The target is a response regulator transcription factor from the Terrabacteria group, possibly a single domain of it.

Target sequence: MAGYTEHLTEREREILALVTQGASNRQIAENLYLTEGTVKNHMSSILSKLGVRDRTQAVLKAKKMGLV

Starting binder sequence: SPVEFTAEEVKLNDFLADVLKEAIRNGLSAEEVYEKVRNRMTAKLLEKLIKYYKQQAEKYGKDGGFMRRAAKLLEKVLKLFRAFGNN

This is the structural model for those sequences.
Amino acid sequence: MAGYTEHLTEREREILALVTQGASNRQIAENLYLTEGTVKNHMSSILSKLGVRDRTQAVLKAKKMGLV
Amino acid sequence: SPVEFTAEEVKLNDFLADVLKEAIRNGLSAEEVYEKVRNRMTAKLLEKLIKYYKQQAEKYGKDGGFMRRAAKLLEKVLKLFRAFGNN
């Protein structure tokens, strides 16, 4: 469990928190002054780092692990 | 048509987003923002981001307020890039 927190950047944790609150990529982009393309790239990195296949699994794992 | 960004431009968007958040929160001037970004950003990238933010702000009207503020600030910063260099 400890190793995965070292892999998420501060930006990735910000995005994951918004995802768990139900924000769309568009809403995340607006909140963080990012493009949707940048958000999509971060989402891909988050999924890979968490070892999950999709957004729903990422939300469940983040809540279970206390990352948000 | 959507504005296209390279992988490097995506990384620079991350950097700029942090500067924009600070600038809007703390009331930084366009000159202060310019000094923070001038060594990493180019006028070309700022033009692309301004276009993107304006398109999003127009598309969403009242809901595009953050994007509108970002575009206005970056237009001022772009003028400084053009005034001070070949960026």

All structures and binding outcomes here are computer predictions, not measurements.

Problem. The first candidate makes two replacements in the binder, I to L at position 24 and Y to A at position 52. I24, in helix 1, rests against target Y33, while Y52, in helix 3, touches target T35 and hydrogen-bonds to the E36 backbone. How does it compare with the start?

Solution. It is a better predicted binder and becomes the baseline, the design on which further candidates are built. L24 has no steady contact, A52 still touches target T35, and binder Y53 and Q56 now reach T35 too. Alanine may make room for these neighbours, though neither replacement is tested alone.

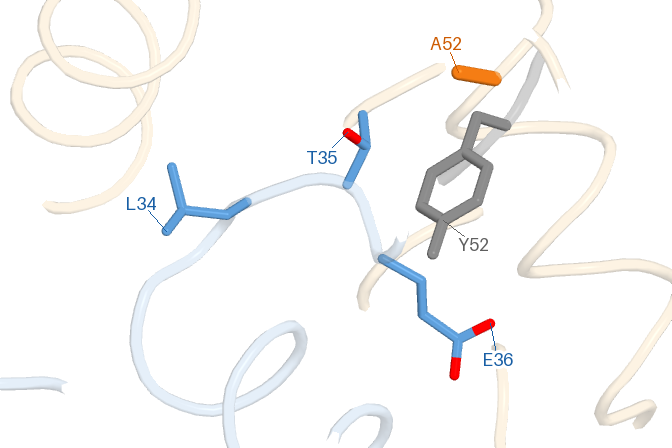
Y to A at position 52, with the old side chain gray, the new one orange, and target L34, T35 and E36 blue. The close-ups each come from a single predicted structure, whose polar contacts are dashed; some don't hold up in repeat predictions, and the text doesn't count them.

Problem. Binder D14, in helix 1, forms a salt bridge with target R11 and hydrogen-bonds to H42; binder D63, in a loop, grazes target R26 and E30. What follows from D to Q at position 14 with D to Y at position 63?

Solution. The modelled interface deteriorates sharply, and the baseline stays. The binder cannot be placed reliably, so the lost charge beside target R11 is only a suspect.

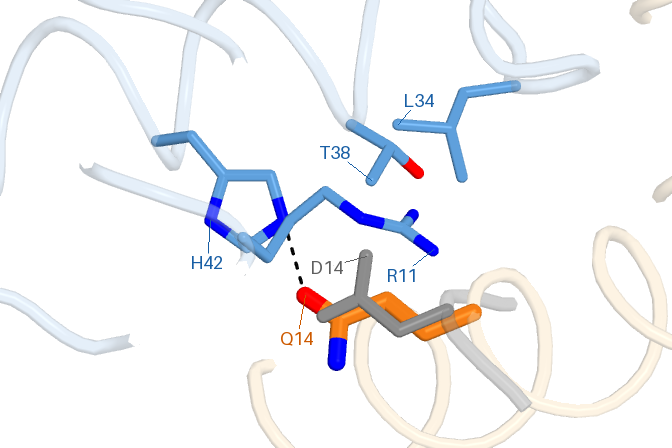
D to Q at position 14, with target R11 and H42.

Problem. Binder N13, in helix 1, hydrogen-bonds to target T35 and T38. What does N to F at position 13 do?

Solution. It is expected to hurt and is dropped. Phenylalanine only brushes target L34 and T38, and its nonpolar ring is probably a poor partner for threonine hydroxyls.

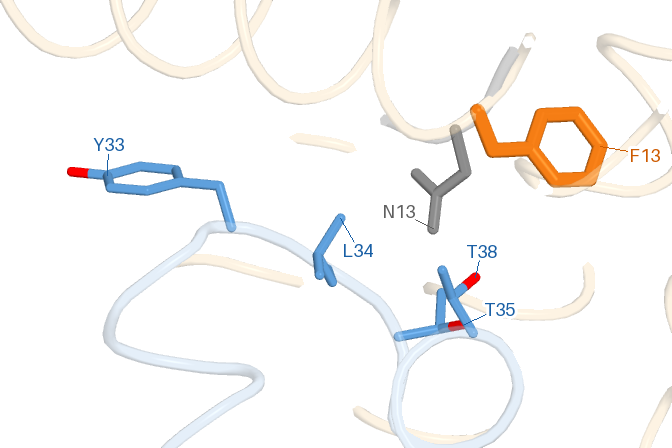
N to F at position 13, with target L34, T35 and T38.

Problem. Binder L20, in helix 1, lies against target Y33. How does L to M at position 20 fare?

Solution. The candidate is inferior by the score, so leucine stays. Methionine makes no lasting target contact, perhaps because its flexible chain settles less readily against the ring.

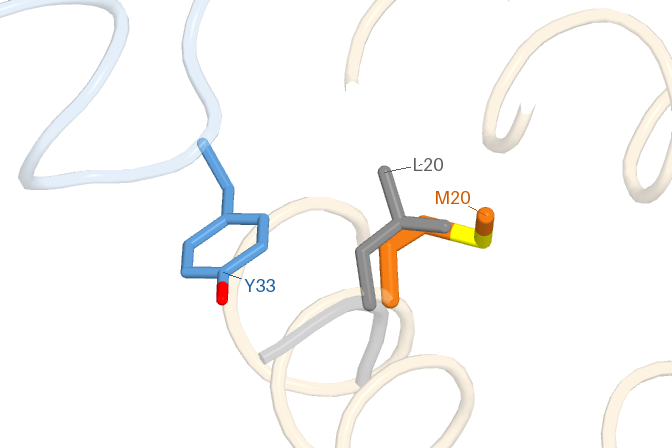
L to M at position 20, with target Y33.

Problem. In helix 4, binder F66 contacts target E30 and Y33. What comes of F to L at position 66?

Solution. The modelled interface improves, giving a new baseline. Leucine keeps both contacts, while binder Y60 reaches target E30 and binder D63 gains a salt bridge to target R26. The smaller side chain may let this region sit closer.

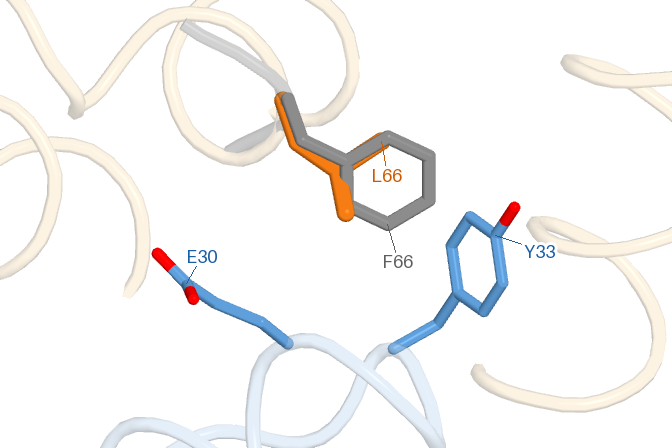
F to L at position 66, with target E30 and Y33.

Problem. This candidate combines D to W at position 18 with R to W at position 25, both in helix 1. D18 forms a salt bridge with target R11, and R25 skims target Y33. What is the result?

Solution. It is a far poorer predicted binder and is set aside. W18 has no stable contact, although W25 hydrogen-bonds to target Y33. Two bulky rings may be hard to accommodate, but their effects cannot be separated.

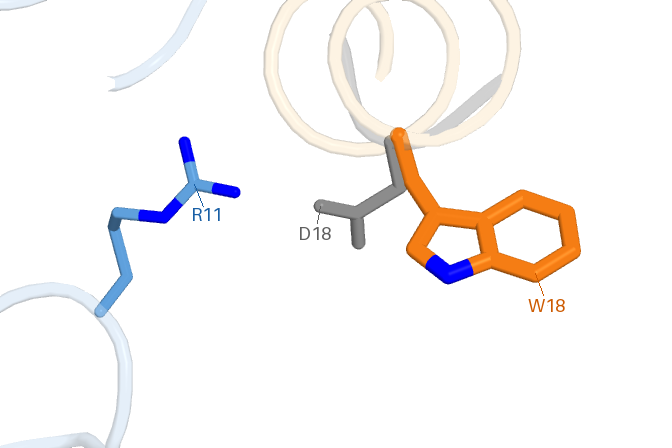
D to W at position 18, with target R11.

Problem. What about R to I at position 25 alone, where the binder's arginine only skims target Y33?

Solution. Predicted binding is essentially unchanged, and the baseline stands. Isoleucine meets Y33 just as faintly, suggesting a position at the interface's edge.

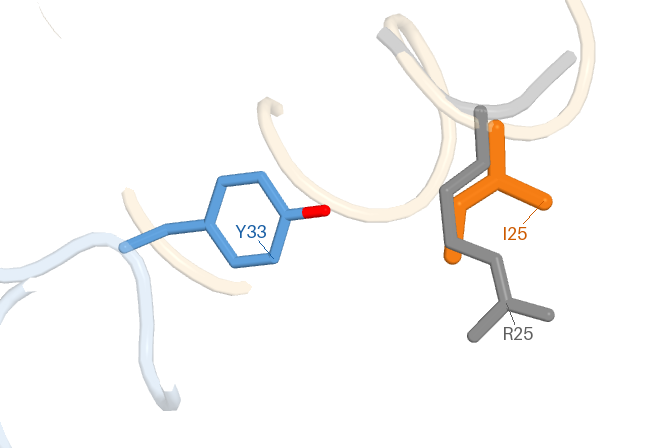
R to I at position 25, with target Y33.

Problem. Binder N13 offers its amide to target T35 and T38. How does N to Q at position 13 compare?

Solution. The modelled interface deteriorates, so asparagine remains. Glutamine lies against target L34 and T38 without the hydrogen bonds, and binder F5 and A52 lose target T35. The extra carbon probably puts the amide out of register.

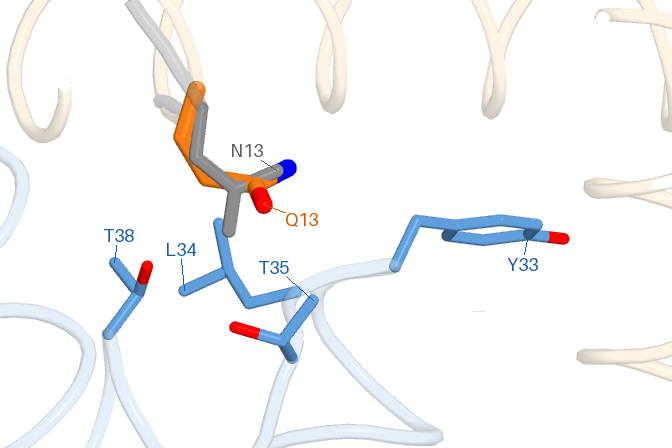
N to Q at position 13, with target L34, T35 and T38.

Problem. Salt bridges join binder D18 to target R11 and binder K59, in helix 3, to target E36. What happens with D to Q at position 18 and K to Y at position 59?

Solution. The pair is expected to hurt and is not kept. Q18 scarcely reaches R11, and Y59 finds no steady partner. Losing both bridges may be the cause, though their shares are unknown.

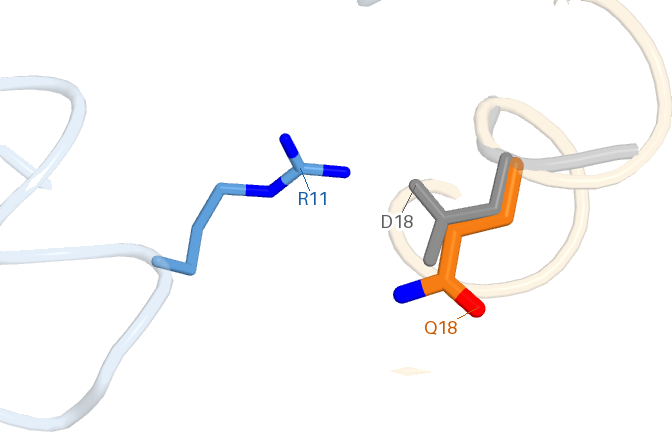
D to Q at position 18, with target R11.

Problem. Binder D14 engages target R11 and H42, while binder Y60, in helix 3, touches target R26 and E30 and hydrogen-bonds to E36. How do D to E at position 14 and Y to W at position 60 fare together?

Solution. They make a poorer predicted binder and are dropped. Both new residues keep those partners, but a backbone hydrogen bond with target R11 disappears, and binder L20 and Y53 stop packing against target Y33. The larger side chains may shift the binder.

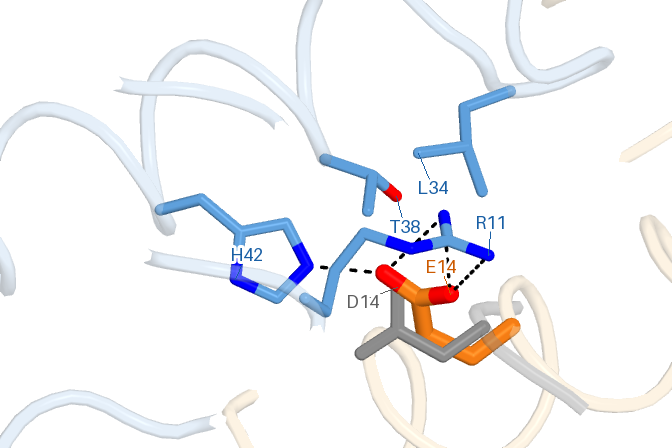
D to E at position 14, with target R11, L34 and H42.

Problem. Binder K21, in helix 1, leans on target Y33, and binder K59 pairs with target E36. What do K to I at position 21 and K to N at position 59 do?

Solution. By the score, this candidate is inferior, and both lysines stay. I21 still meets Y33, while N59 trades the salt bridge for a backbone hydrogen bond with target R26. The lost bridge may matter, but other contacts also move.

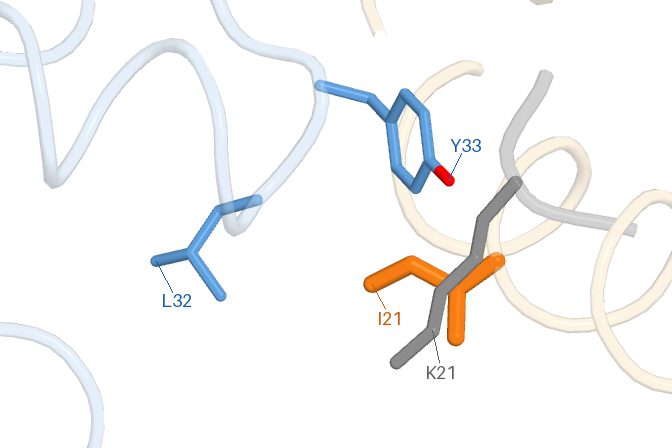
K to I at position 21, with target L32 and Y33.

Problem. Binder M67, in helix 4, sits against target E30. What is the effect of M to R at position 67?

Solution. The modelled interface deteriorates greatly, so methionine remains. Arginine forms a salt bridge with E30 and touches target A29, but binder V10, D14 and A52 lose packing elsewhere. Fitting in a long, charged side chain may disturb the wider interface.

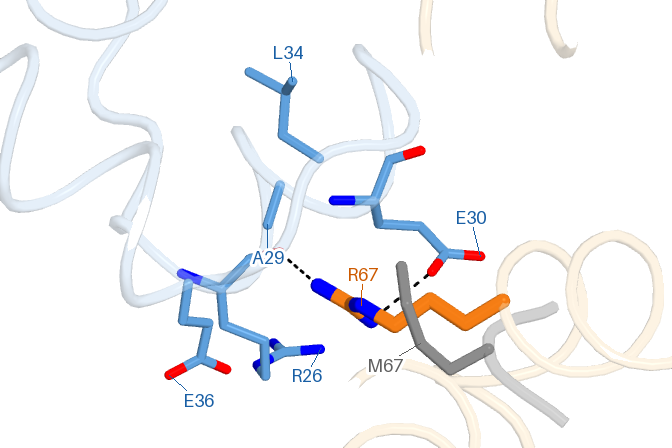
M to R at position 67, with target A29 and E30.

Problem. In helix 1, binder V10 touches target N41 and H42, and binder A17 touches target Y33 and L34. What follows from V to T at position 10 with A to L at position 17?

Solution. The candidate is far inferior by the score and is discarded. No dependable bound arrangement emerges. Leucine may crowd a tight space, or threonine may be too polar, but there are no contacts to judge by.

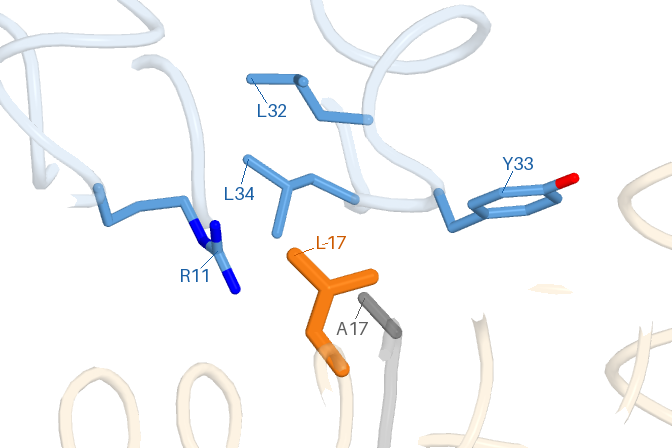
A to L at position 17, with target Y33 and L34.

Problem. In the baseline, binder A70 in helix 4 has no steady target contact. What does A to I at position 70 do?

Solution. It is expected to help and joins the baseline. Isoleucine reaches target Y33, and this hydrophobic packing seems to outweigh binder F5 and N13 losing their hold on target T35.

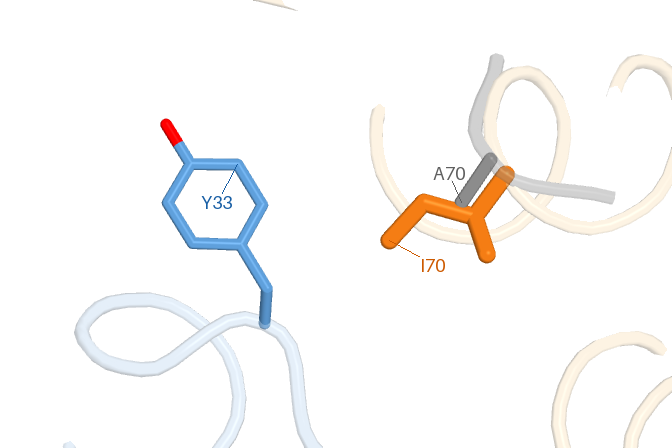
A to I at position 70, with target Y33.

Problem. Binder L49, in helix 3, grazes target T35. How does L to M at position 49 compare?

Solution. It is about level by the score and is not adopted. M49 has no consistent contact, suggesting a peripheral position. Binder F5 and N13 regain target T35 without evident benefit.

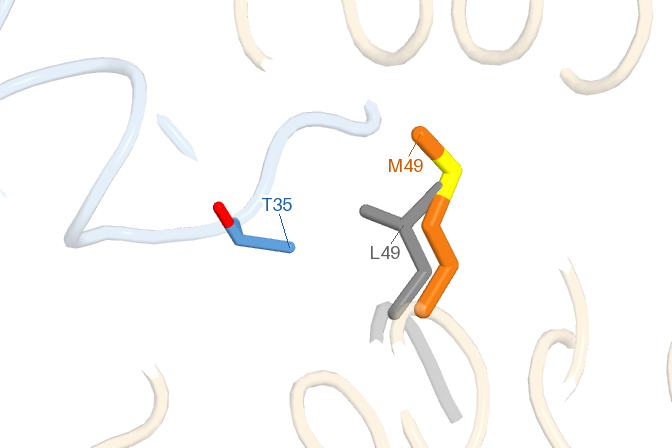
L to M at position 49, with target T35.

Problem. This candidate has Q to D at position 56, D to G at position 63 and L to I at position 80. Q56, in helix 3, touches target T35 and hydrogen-bonds to the L34 and E36 backbone. Binder D63 now only brushes target R26 and E30, and binder L80, in helix 4, has no steady contact. How does it fare?

Solution. It is superior by the score and becomes the baseline. D56 keeps the backbone bond to target E36 despite their like charges, G63 makes a backbone hydrogen bond with target R26, and I80 stays off the interface. Glycine's flexibility may help the loop fit, but no single replacement can be credited.

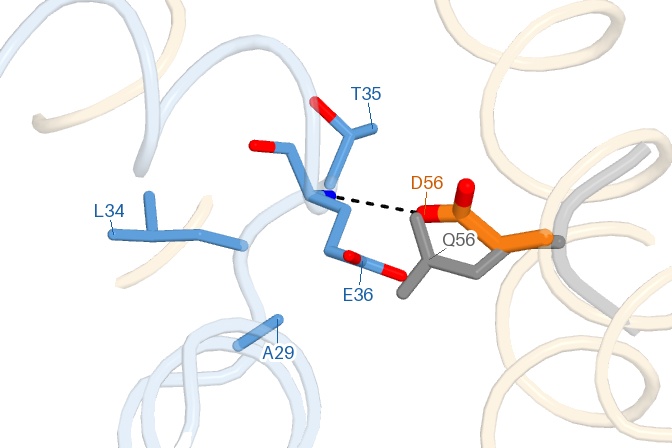
Q to D at position 56, with target L34, T35 and E36.

Problem. Binder D18 still has its salt bridge to target R11. What comes of D to Y at position 18?

Solution. Predicted binding is about the same, so aspartate stays. Tyrosine rests against target R11 and hydrogen-bonds to target E14, which may compensate for the bridge.

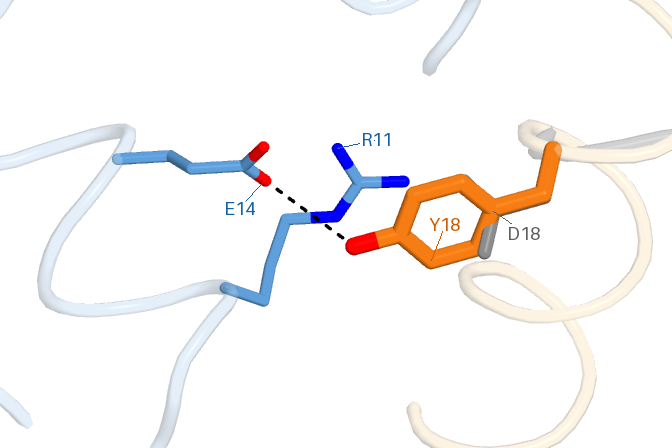
D to Y at position 18, with target R11 and E14.

The best design overall is a far better predicted binder than the start, and carries L24, A52, D56, G63, L66, I70 and I80.

Final binder sequence: SPVEFTAEEVKLNDFLADVLKEALRNGLSAEEVYEKVRNRMTAKLLEKLIKAYKQDAEKYGKGGGLMRRIAKLLEKVLKIFRAFGNN

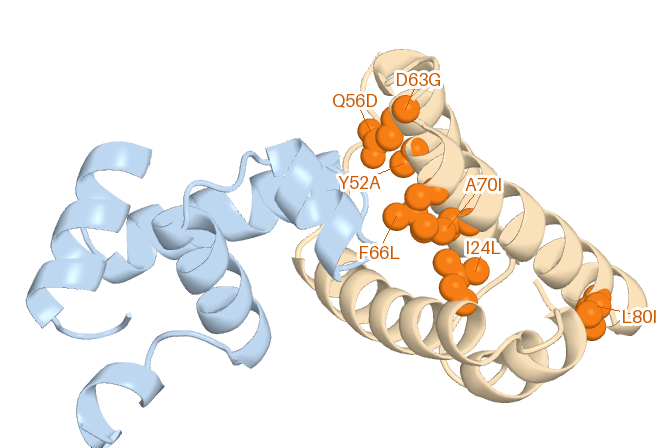
The final complex, with the target pale blue, the binder pale orange and side chains that differ from the start as orange spheres.

The predictions favor nonpolar packing around target Y33, supplied by binder A17, L24, L66, I70 and the carbon chain of K21. Leucine at 66 and isoleucine at 70 each help individually, and leucine is preferred to methionine at 20. They also favor short polar side chains on helix 1: asparagine at 13 for target T38, and aspartate at 14 for target R11 and H42. Binder Y53 lies along the target's Y33 to T35 loop, while binder K59 and Y60 meet target E36. Small residues at binder positions 52 and 63 appear suitable, though, as with 14, 17 and 59, the evidence comes from combined replacements.

The predictions tolerate binder Y18, I25 or M49. They disfavor phenylalanine or glutamine at 13, paired tryptophans at 18 and 25, and the combinations that alter binder D14, enlarge A17 or remove K59. Opposite target E30, they strongly prefer methionine at 67 to arginine, even though arginine offers a salt bridge.